# Side-chain swaps in a nanobody against a dienelactone hydrolase domain protein

The target is a dienelactone hydrolase domain-containing protein from Gammaproteobacteria.

Target sequence: MHYLLVADIFGRTKALENIAAELTTITTTSVTTVDIIDPYQAQMLDFNNEADAYAYFTTEVGLAAYTEQLLQRLLMQTTPVTLIGFSVGAAAVWQLSSHKQLTKVVAATCFYGSQIRYHLDIQPAFPLQLIFPAQEPHFSVSELIRQLAGRANVSIQQVKYLHGFMNRHSDNYDAASCRSFIKELSNE

Starting nanobody, numbered sequentially along the chain: QVQLVESGGGLVQAGDSLTLSCAASGRIFSGFDMGWFRQHPGKEREFVASIEMIGGSTHYADSVKGRFTISRDDVKNMVYLQMNSLKPEDTAVYYCAAILPFGSRSSVSSVGYWGQGTQVTVSS

Backbone model:
């Protein structure tokens, strides 16, 4: 099994590398390998807070360019891959999920991809789980879930945690939920 | 460098109108939702109004709905707060804010960058 982690605005961090290491655990029947793609060419930029990371991301990269970087990476994929996206990475995965040439992507999980609300015309070509937070600042998460419900290949879970709960660098980090989801992803 | 600069505050009479302006750096303006908060003497900052970067949707605190209008000019990187029918209760320091479009349960904790503030005083 091969996983590709698609980083949030913090990019490649020690926290994300630790998640990759936990997913690399050997099973009795298979070897699991994990790669990371991030918006900053694997540079660890060590942002002090979400605002600085967001300002840098939007100025130096942007969602459109990040989505294109992910597309080029996936077009080079030669073996089956499962995607796990966070925040802007989740939105990038969502946008590419209808792309007909990505025949190696077998499944995806998208954590708190708030910008998915701007791309409601996507019909994923593979099984994709959306995990949404309890709330977001200026749109109804429950209404977004209603708009996304019933789509082929899409499953949706709303959790009691906030945007960024999987990332130690986020103010909203929740260690217990992060460990729980890592175990859940490992069993797939 | 990240910077928000407010202008337009001052002393006015109850019932008057006033327009606040906020000049934002291009980096902040192009990526963040923009808004206004205010702080009454001895109180914590409270949300007044916001405008989304994408789509231009606006949001208002109940205490100002129908009286205040937020707008933005993407060419000039300006945010405006038109304040009509001002009341003595509107007396506060008004802060321009660059707001993260995700994340927090509290509108104050969603603010990534604050302006310096401009005083609005409404006399009866």
């Amino acid at each position: 099994m091969h996983y590709l982690l698609v980083a949030d605005i913090f990019g490649r961090t020690k926290a994300l590398e630790n998640i990759a290491a936990e997913l690399t655990t050997i099973t009795t029947t298979s070897v699991t390998t994990v790669d990371i793609i991030d918006p900053y060419q694997a540079q660890m930029l060590d942002f002090n807070n979400e605002a600085d990371a967001y300002a840098y991301f939007t100025t130096e990269v942007g969602l459109a360019a990040y989505t294109e970087q992910l597309l080029q990476r996936l077009l080079m994929q030669t073996t089956p891959v499962t995607l796990i996206g966070f925040s802007v990475g989740a939105a990038a995965v969502w946008q590419l999920s209808s792309h007909k040439q990505l025949t190696k992507v077998v499944a995806a999980t998208c954590f708190y991809g708030s910008q998915i609300r701007y791309h409601l015309d996507i019909q994923p070509a593979f099984p994709l789980q959306l995990i949404f937070p309890a709330q977001e600042p200026h749109f109804s998460v429950s209404e977004l879930i209603r708009q996304l419900a019933g789509r082929a290949n899409v499953s949706i879970q709303q959790v009691k945690y906030l945007h960024g709960f999987m990332n130690r660098h986020s103010d909203n980090y929740d260690a217990a939920s992060c460990r729980s989801f890592i175990k859940e992803l490992s069993n797939e | 460098q990240v910077q928000l600069v407010e202008s337009g505050g001052g002393l006015v009479q109850a019932g008057d109108s006033l327009t606040l302006s906020c000049a934002a750096s291009g980096r902040i303006f192009s990526g963040f939702d923009m808004g206004w908060f205010r702080q009454h003497p001895g109180k914590e900052r409270e949300f007044v109004a916001s405008i989304e970067m994408i789509g231009g949707s606006t949001h208002y605190a109940d205490s100002v709905k129908g009286r205040f209008t937020i707008s933005r000019d993407d060419v000039k990187n300006m945010v405006y707060l038109q304040m009509n029918s001002l009341k003595p209760e509107d007396t506060a320091v008004y802060y321009c804010a660059a707001i993260l479009p995700f994340g927090s349960r509290s509108s104050v904790s969603s603010v990534g960058y604050w302006g310096q503030g401009t005083q609005v005083t409404v006399s009866s």

All structures and outcomes here are inferred from computer predictions, not measured.

## Step 1: F32→Y + L100→F

Q: Is F32→Y + L100→F predicted to improve on the incumbent, the best design so far?

A: No, it is a step backward. The binder's F32 (CDR1) and L100 (CDR3) both rest on target A51 and Y54. With both enlarged, the nanobody docks differently: Y32 hydrogen-bonds to target N153, and F100 lies against P127 and N153 through S155. The original patch may lack room, though neither swap can be singled out. The starting design stays.

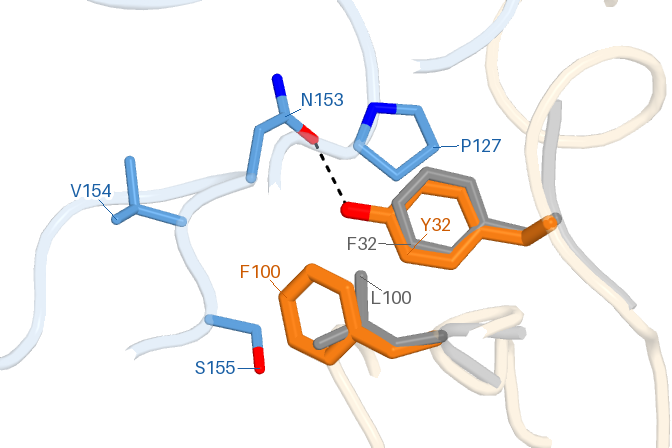
L100→F + F32→Y near target P127 and N153 through S155, the old binder overlaid on the new pose, with old side chains gray, new ones orange and target residues blue. Each close-up shows one of several predicted models, with close polar atoms joined by dashes; the text counts only contacts that most of the models share.

## Step 2: S104→M

Q: Is the nanobody expected to bind better with S104→M?

A: No, worse. In CDR3, S104 only grazes target Q135 and P137, whereas methionine reaches E50 and D171, acidic neighbors for a greasy chain. Binder D33 gains a salt bridge to target R117, but binder R27 loses its own to E60, and F32 and L100 each lose a contact. The trade appears unfavorable, and the swap is dropped.

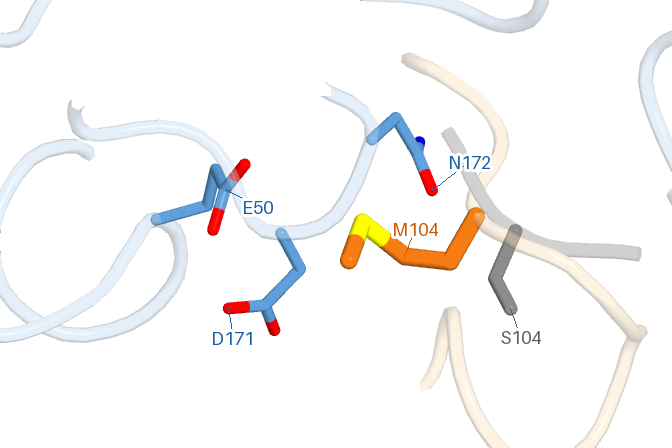
S104→M with target E50, D171 and N172.

## Step 3: G31→M

Q: Is G31→M predicted to improve, impair or maintain binding?

A: It is predicted to improve binding greatly. Glycine at this CDR1 position offers only a backbone hydrogen bond to target Y54. Methionine keeps that bond and spreads across Y54, A55, T58 and T59, where a flexible nonpolar chain can cover a ring and several methyl groups.

Elsewhere, binder R105 and S109 gain hydrogen bonds to target P137 and N172, while R27 loses its salt bridge to E60. The added packing plausibly helps outweigh that loss. This variant becomes the incumbent.

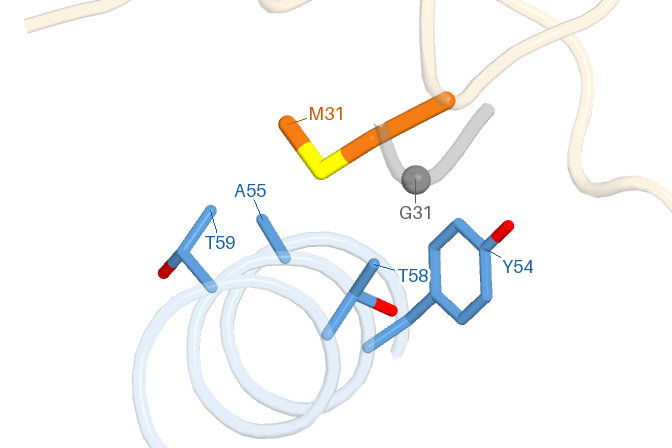
G31→M with target Y54, A55, T58 and T59.

## Step 4: L100→I

Q: How does predicted binding shift, if at all, with L100→I?

A: It falls sharply. The binder's L100 nestles against target E50, A51 and Y54, but isoleucine yields no reliable docking. The two are equally large and similarly greasy, so shape is the likely issue: isoleucine branches closer to the backbone. Leucine stays.

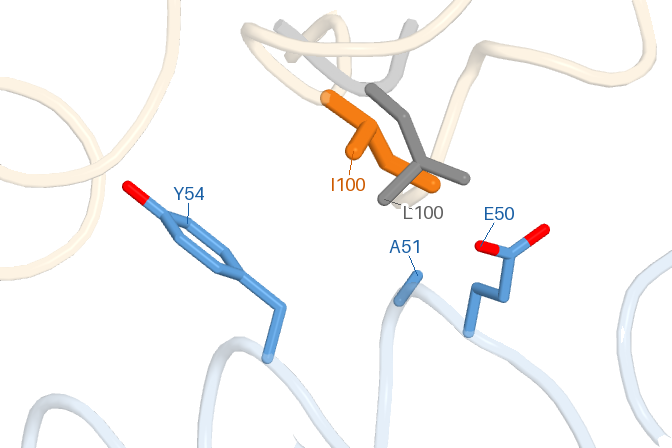
L100→I with target E50, A51 and Y54.

## Step 5: F32→L + F102→Q

Q: Would F32→L + F102→Q be predicted to beat the incumbent?

A: No, it is a long step backward. The binder's F32 contacts target A51 and Y54, while F102 in CDR3 contacts E50, Y54 and H163. Without these rings the nanobody relocates, putting L32 on target V106 and Q102 against target K100, T103 and A125. Lost aromatic packing around Y54 is a plausible cause, and both swaps are discarded.

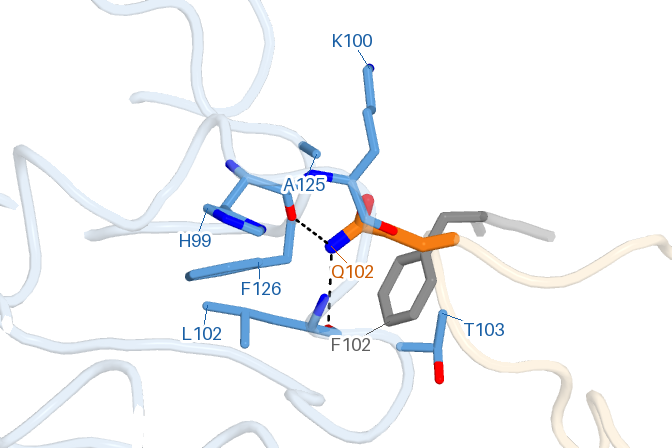
F102→Q near target H99, K100, L102, T103, A125 and F126, with the old binder overlaid on the new pose.

## Step 6: Y113→N

Q: Does Y113→N give better modelled binding?

A: No, far worse. Late in CDR3, the binder's Y113 leans on target A51 and hydrogen-bonds to the backbone there and to D52. With asparagine, no convincing complex emerges. It can form hydrogen bonds too, but probably lacks the reach and the flat packing surface. Tyrosine is kept.

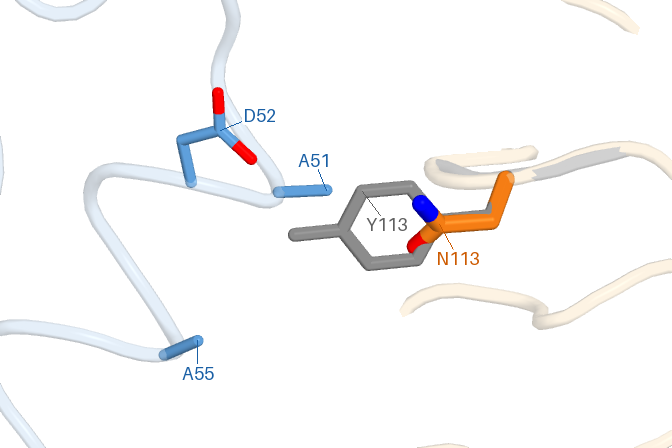
Y113→N with target A51, D52 and A55, the variant overlaid on the earlier design's pose.

## Step 7: P101→F + S109→Y

Q: Is P101→F + S109→Y expected to help, hurt or leave binding unchanged?

A: It is expected to hurt badly. In CDR3, P101 sits against target Y54 and S109 hydrogen-bonds to target N172. The variant has no dependable placement. Losing proline may loosen the loop, and either large ring could crowd the interface, but the pair does not separate these effects. The incumbent stands.

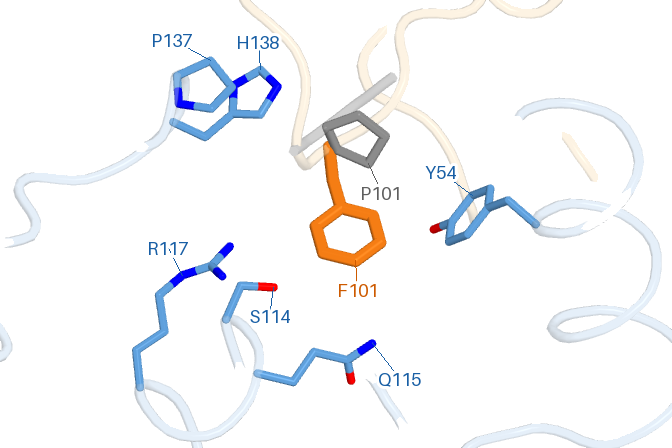
P101→F with target Y54, S114, Q115, R117, P137 and H138.

## Step 8: E52→D + S104→D

Q: Which way, if any, does predicted binding move with E52→D + S104→D?

A: It moves upward. Shortening the binder's E52 in CDR2 leaves it only brushing target H138, which it previously pressed against. Meanwhile, binder D104 settles onto target Q135 and L162, which serine scarcely reached.

A compact polar residue may fill this spot without pulling the loop toward E50, as methionine seemed to do. Neither swap is tested alone, so the credit is shared. Both join M31 in the new incumbent.

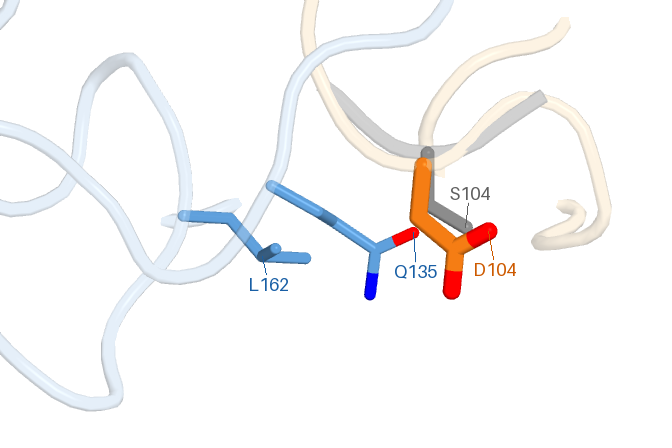
S104→D with target Q135 and L162.

## Step 9: L100→I

Q: With D52 and D104 now in the binder, is L100→I a predicted improvement?

A: No, it is a major setback. Leucine still lies against target E50, A51 and Y54, and isoleucine again leaves the docking uncertain. The same result in two backgrounds strengthens the inference that shape matters here. L100 remains.

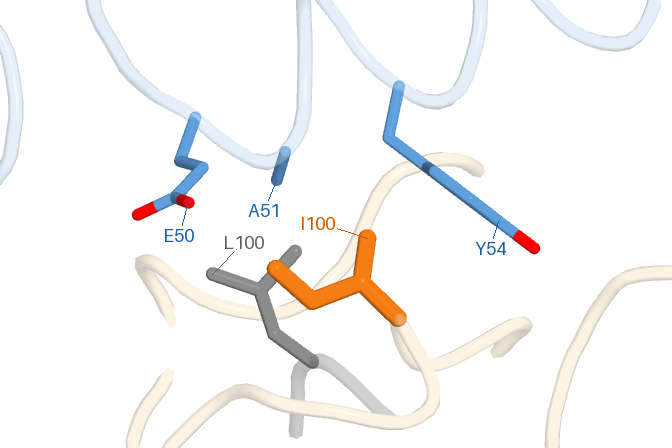
L100→I beside target E50, A51 and Y54.

## Step 10: M53→V + P101→F

Q: Is binding expected to be stronger with M53→V + P101→F?

A: No, much weaker. The binder's M53 in CDR2 has only glancing contact with target Y54 and H138, while P101 sits directly on Y54. The variant finds no credible pose. Its overlap with step 7 casts suspicion on P101→F, without clearing valine. Neither swap is retained.

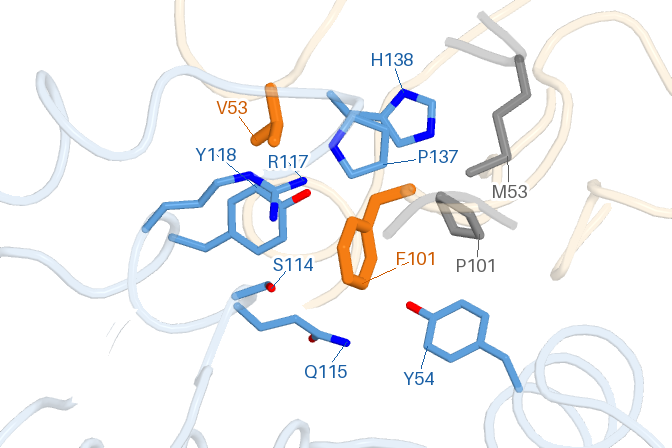
P101→F + M53→V with target Y54, S114, Q115, R117, Y118, P137 and H138.

## Step 11: G103→S + Y113→Q

Q: What is the likely effect of G103→S + Y113→Q: gain, loss or no change?

A: A large predicted loss, with no trustworthy complex. The binder's G103 makes a backbone hydrogen bond to target E136, and even a small side chain might hinder that close approach. Glutamine also removes the tyrosine that grips target A51 and D52. Since replacing Y113 was damaging on its own, the cost of serine is unknown. The incumbent holds.

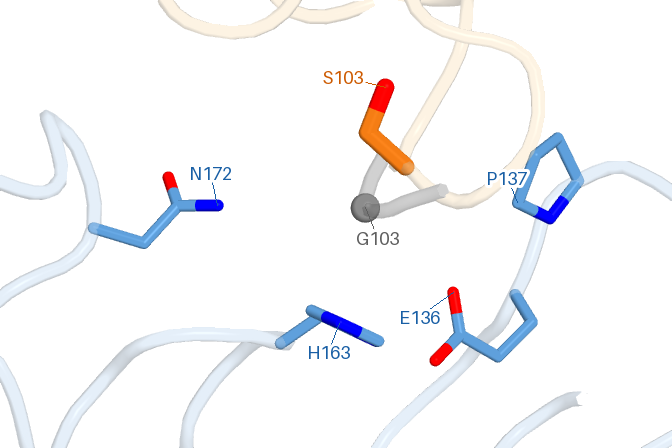
G103→S with target E136, P137, H163 and N172, the variant overlaid on the earlier design's pose.

## Step 12: M53→I

Q: Does M53→I shift predicted binding in either direction?

A: No, it stays about level. The binder's methionine only skims target Y54 and H138, and isoleucine makes no consistent contact, so little seems to be at stake. Tolerance of a branched residue here also points toward P101→F as the trouble in step 10. With no gain, M53 stays.

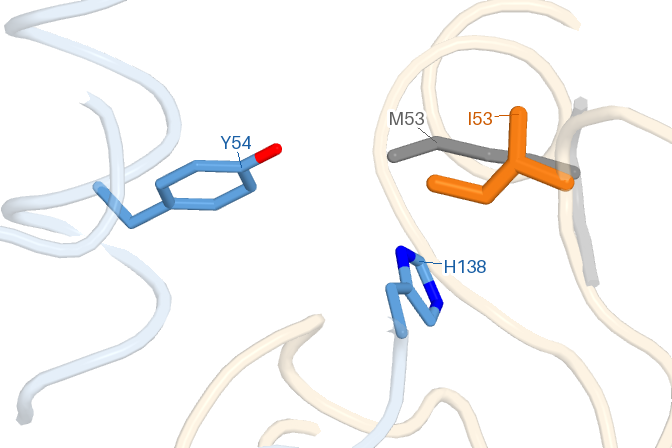
M53→I with target Y54 and H138.

## Step 13: D104→T + R105→V

Q: Does the prediction place D104→T + R105→V ahead of the incumbent?

A: No, far behind. In CDR3, D104 contacts target Q135 and L162, while R105 lies on target P137 and hydrogen-bonds to its backbone, which valine's side chain cannot do. The pose slides, bringing T104 to E50 and N172 and V105 to D171.

Binder D33 pairs with target R117, as in step 2, but binder M31 loses A55 and T59, and F32 loses A51. Changes in this loop seem able to unseat CDR1. Both swaps are dropped.

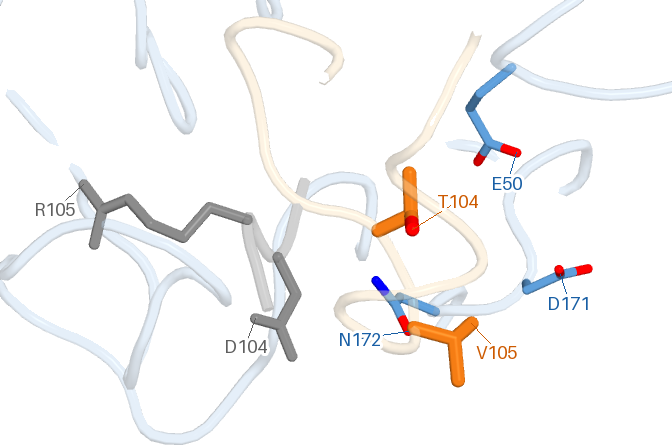
D104→T + R105→V with target E50, D171 and N172, the old binder overlaid on the new pose.

## Step 14: R105→W

Q: Is the nanobody predicted to hold the target more tightly with R105→W?

A: No, far less tightly. Tryptophan still touches target P137 but loses arginine's hydrogen bond to its backbone. Binder P101 gains a backbone bond to target H138, yet D33, F102 and G103 lose contacts with H138, H163 and E136, respectively. The position appears to need a flexible hydrogen-bond donor as well as packing. Arginine stays.

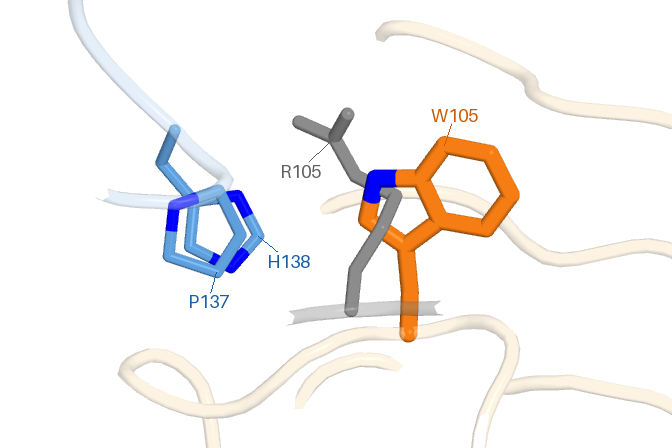
R105→W with target P137 and H138.

## Step 15: F102→S

Q: Would F102→S be expected to strengthen, weaken or preserve binding?

A: It is predicted to weaken binding severely. The binder's F102 spans target E50, Y54 and H163, and with serine the docking becomes unreliable. A small polar group presumably cannot fill the space between these residues. This swap isolates what step 5 suggested: the ring matters in its own right. F102 is kept.

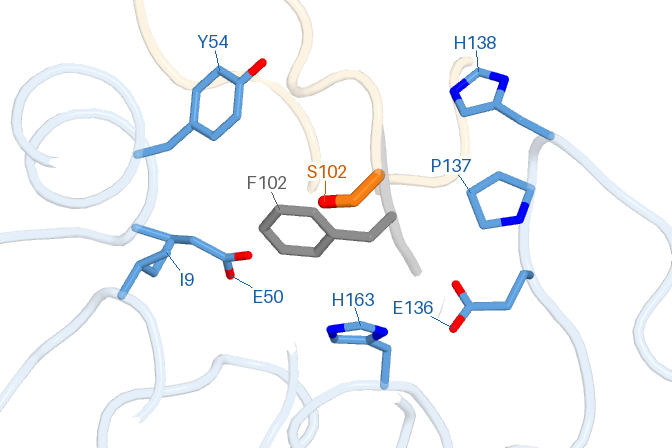
F102→S with target I9, E50, Y54, E136, P137, H138 and H163.

## Step 16: D33→Y

Q: What happens to computed binding with D33→Y?

A: It drops steeply. In CDR1, the binder's D33 touches and hydrogen-bonds to target H138. Tyrosine does both and also reaches P137, so the contacts do not explain the result. A short acidic group may simply suit the histidine better. The swap is discarded.

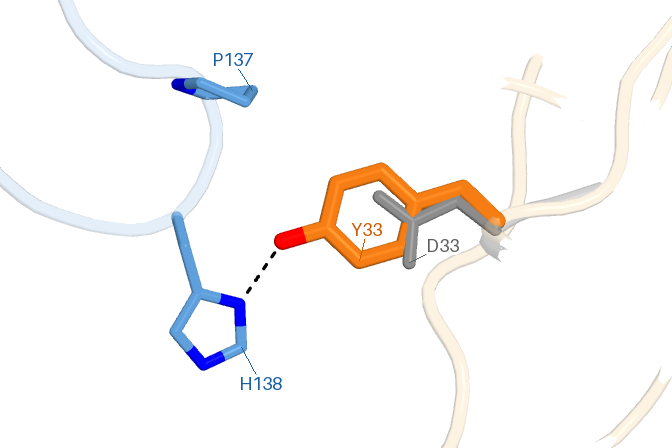
D33→Y with target P137 and H138.

## The resulting design

The best design carries G31→M + E52→D + S104→D. It is predicted to bind far better than the start, with a confidently modelled interface.

Final sequence: QVQLVESGGGLVQAGDSLTLSCAASGRIFSMFDMGWFRQHPGKEREFVASIDMIGGSTHYADSVKGRFTISRDDVKNMVYLQMNSLKPEDTAVYYCAAILPFGDRSSVSSVGYWGQGTQVTVSS

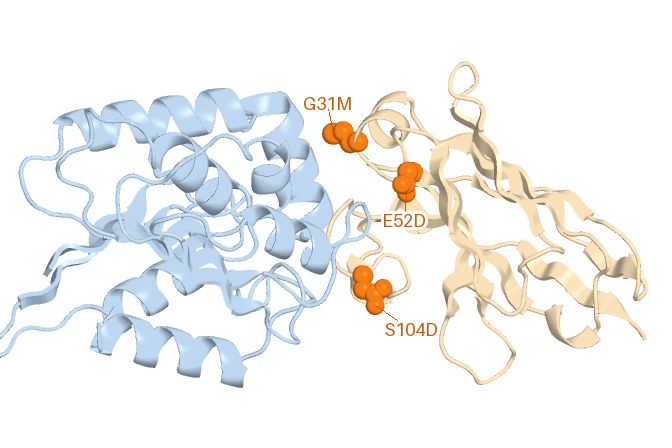
The final complex, with the target pale blue, the binder pale orange and side chains that differ from the start as orange spheres.

## What this target wants from a binder

The predictions favor nonpolar coverage of the target's helical surface from E50 to T59, centered on Y54. Methionine at binder position 31 extends that coverage and gives the clearest gain. Beside it, they favor leucine at 100, an aromatic ring at 102, and tyrosine at 113 to reach target A51 and D52. F32 and P101 also look worth keeping, though they were changed only in pairs.

Against the target's loops, the predictions favor polar partners: binder D33 for H138 and R105 for the P137 backbone. The G103 backbone and S109 add hydrogen bonds to target E136 and N172, though neither was tested alone. Aspartates at binder 52 and 104 help as a pair, while position 53 tolerates isoleucine.

The predictions disfavor isoleucine at 100, small polar replacements for the rings at 102 and 113, methionine at 104, and bulky aromatics at 33, 105 and probably 101. New contacts appear to be a poor bargain when they loosen the packing around target Y54.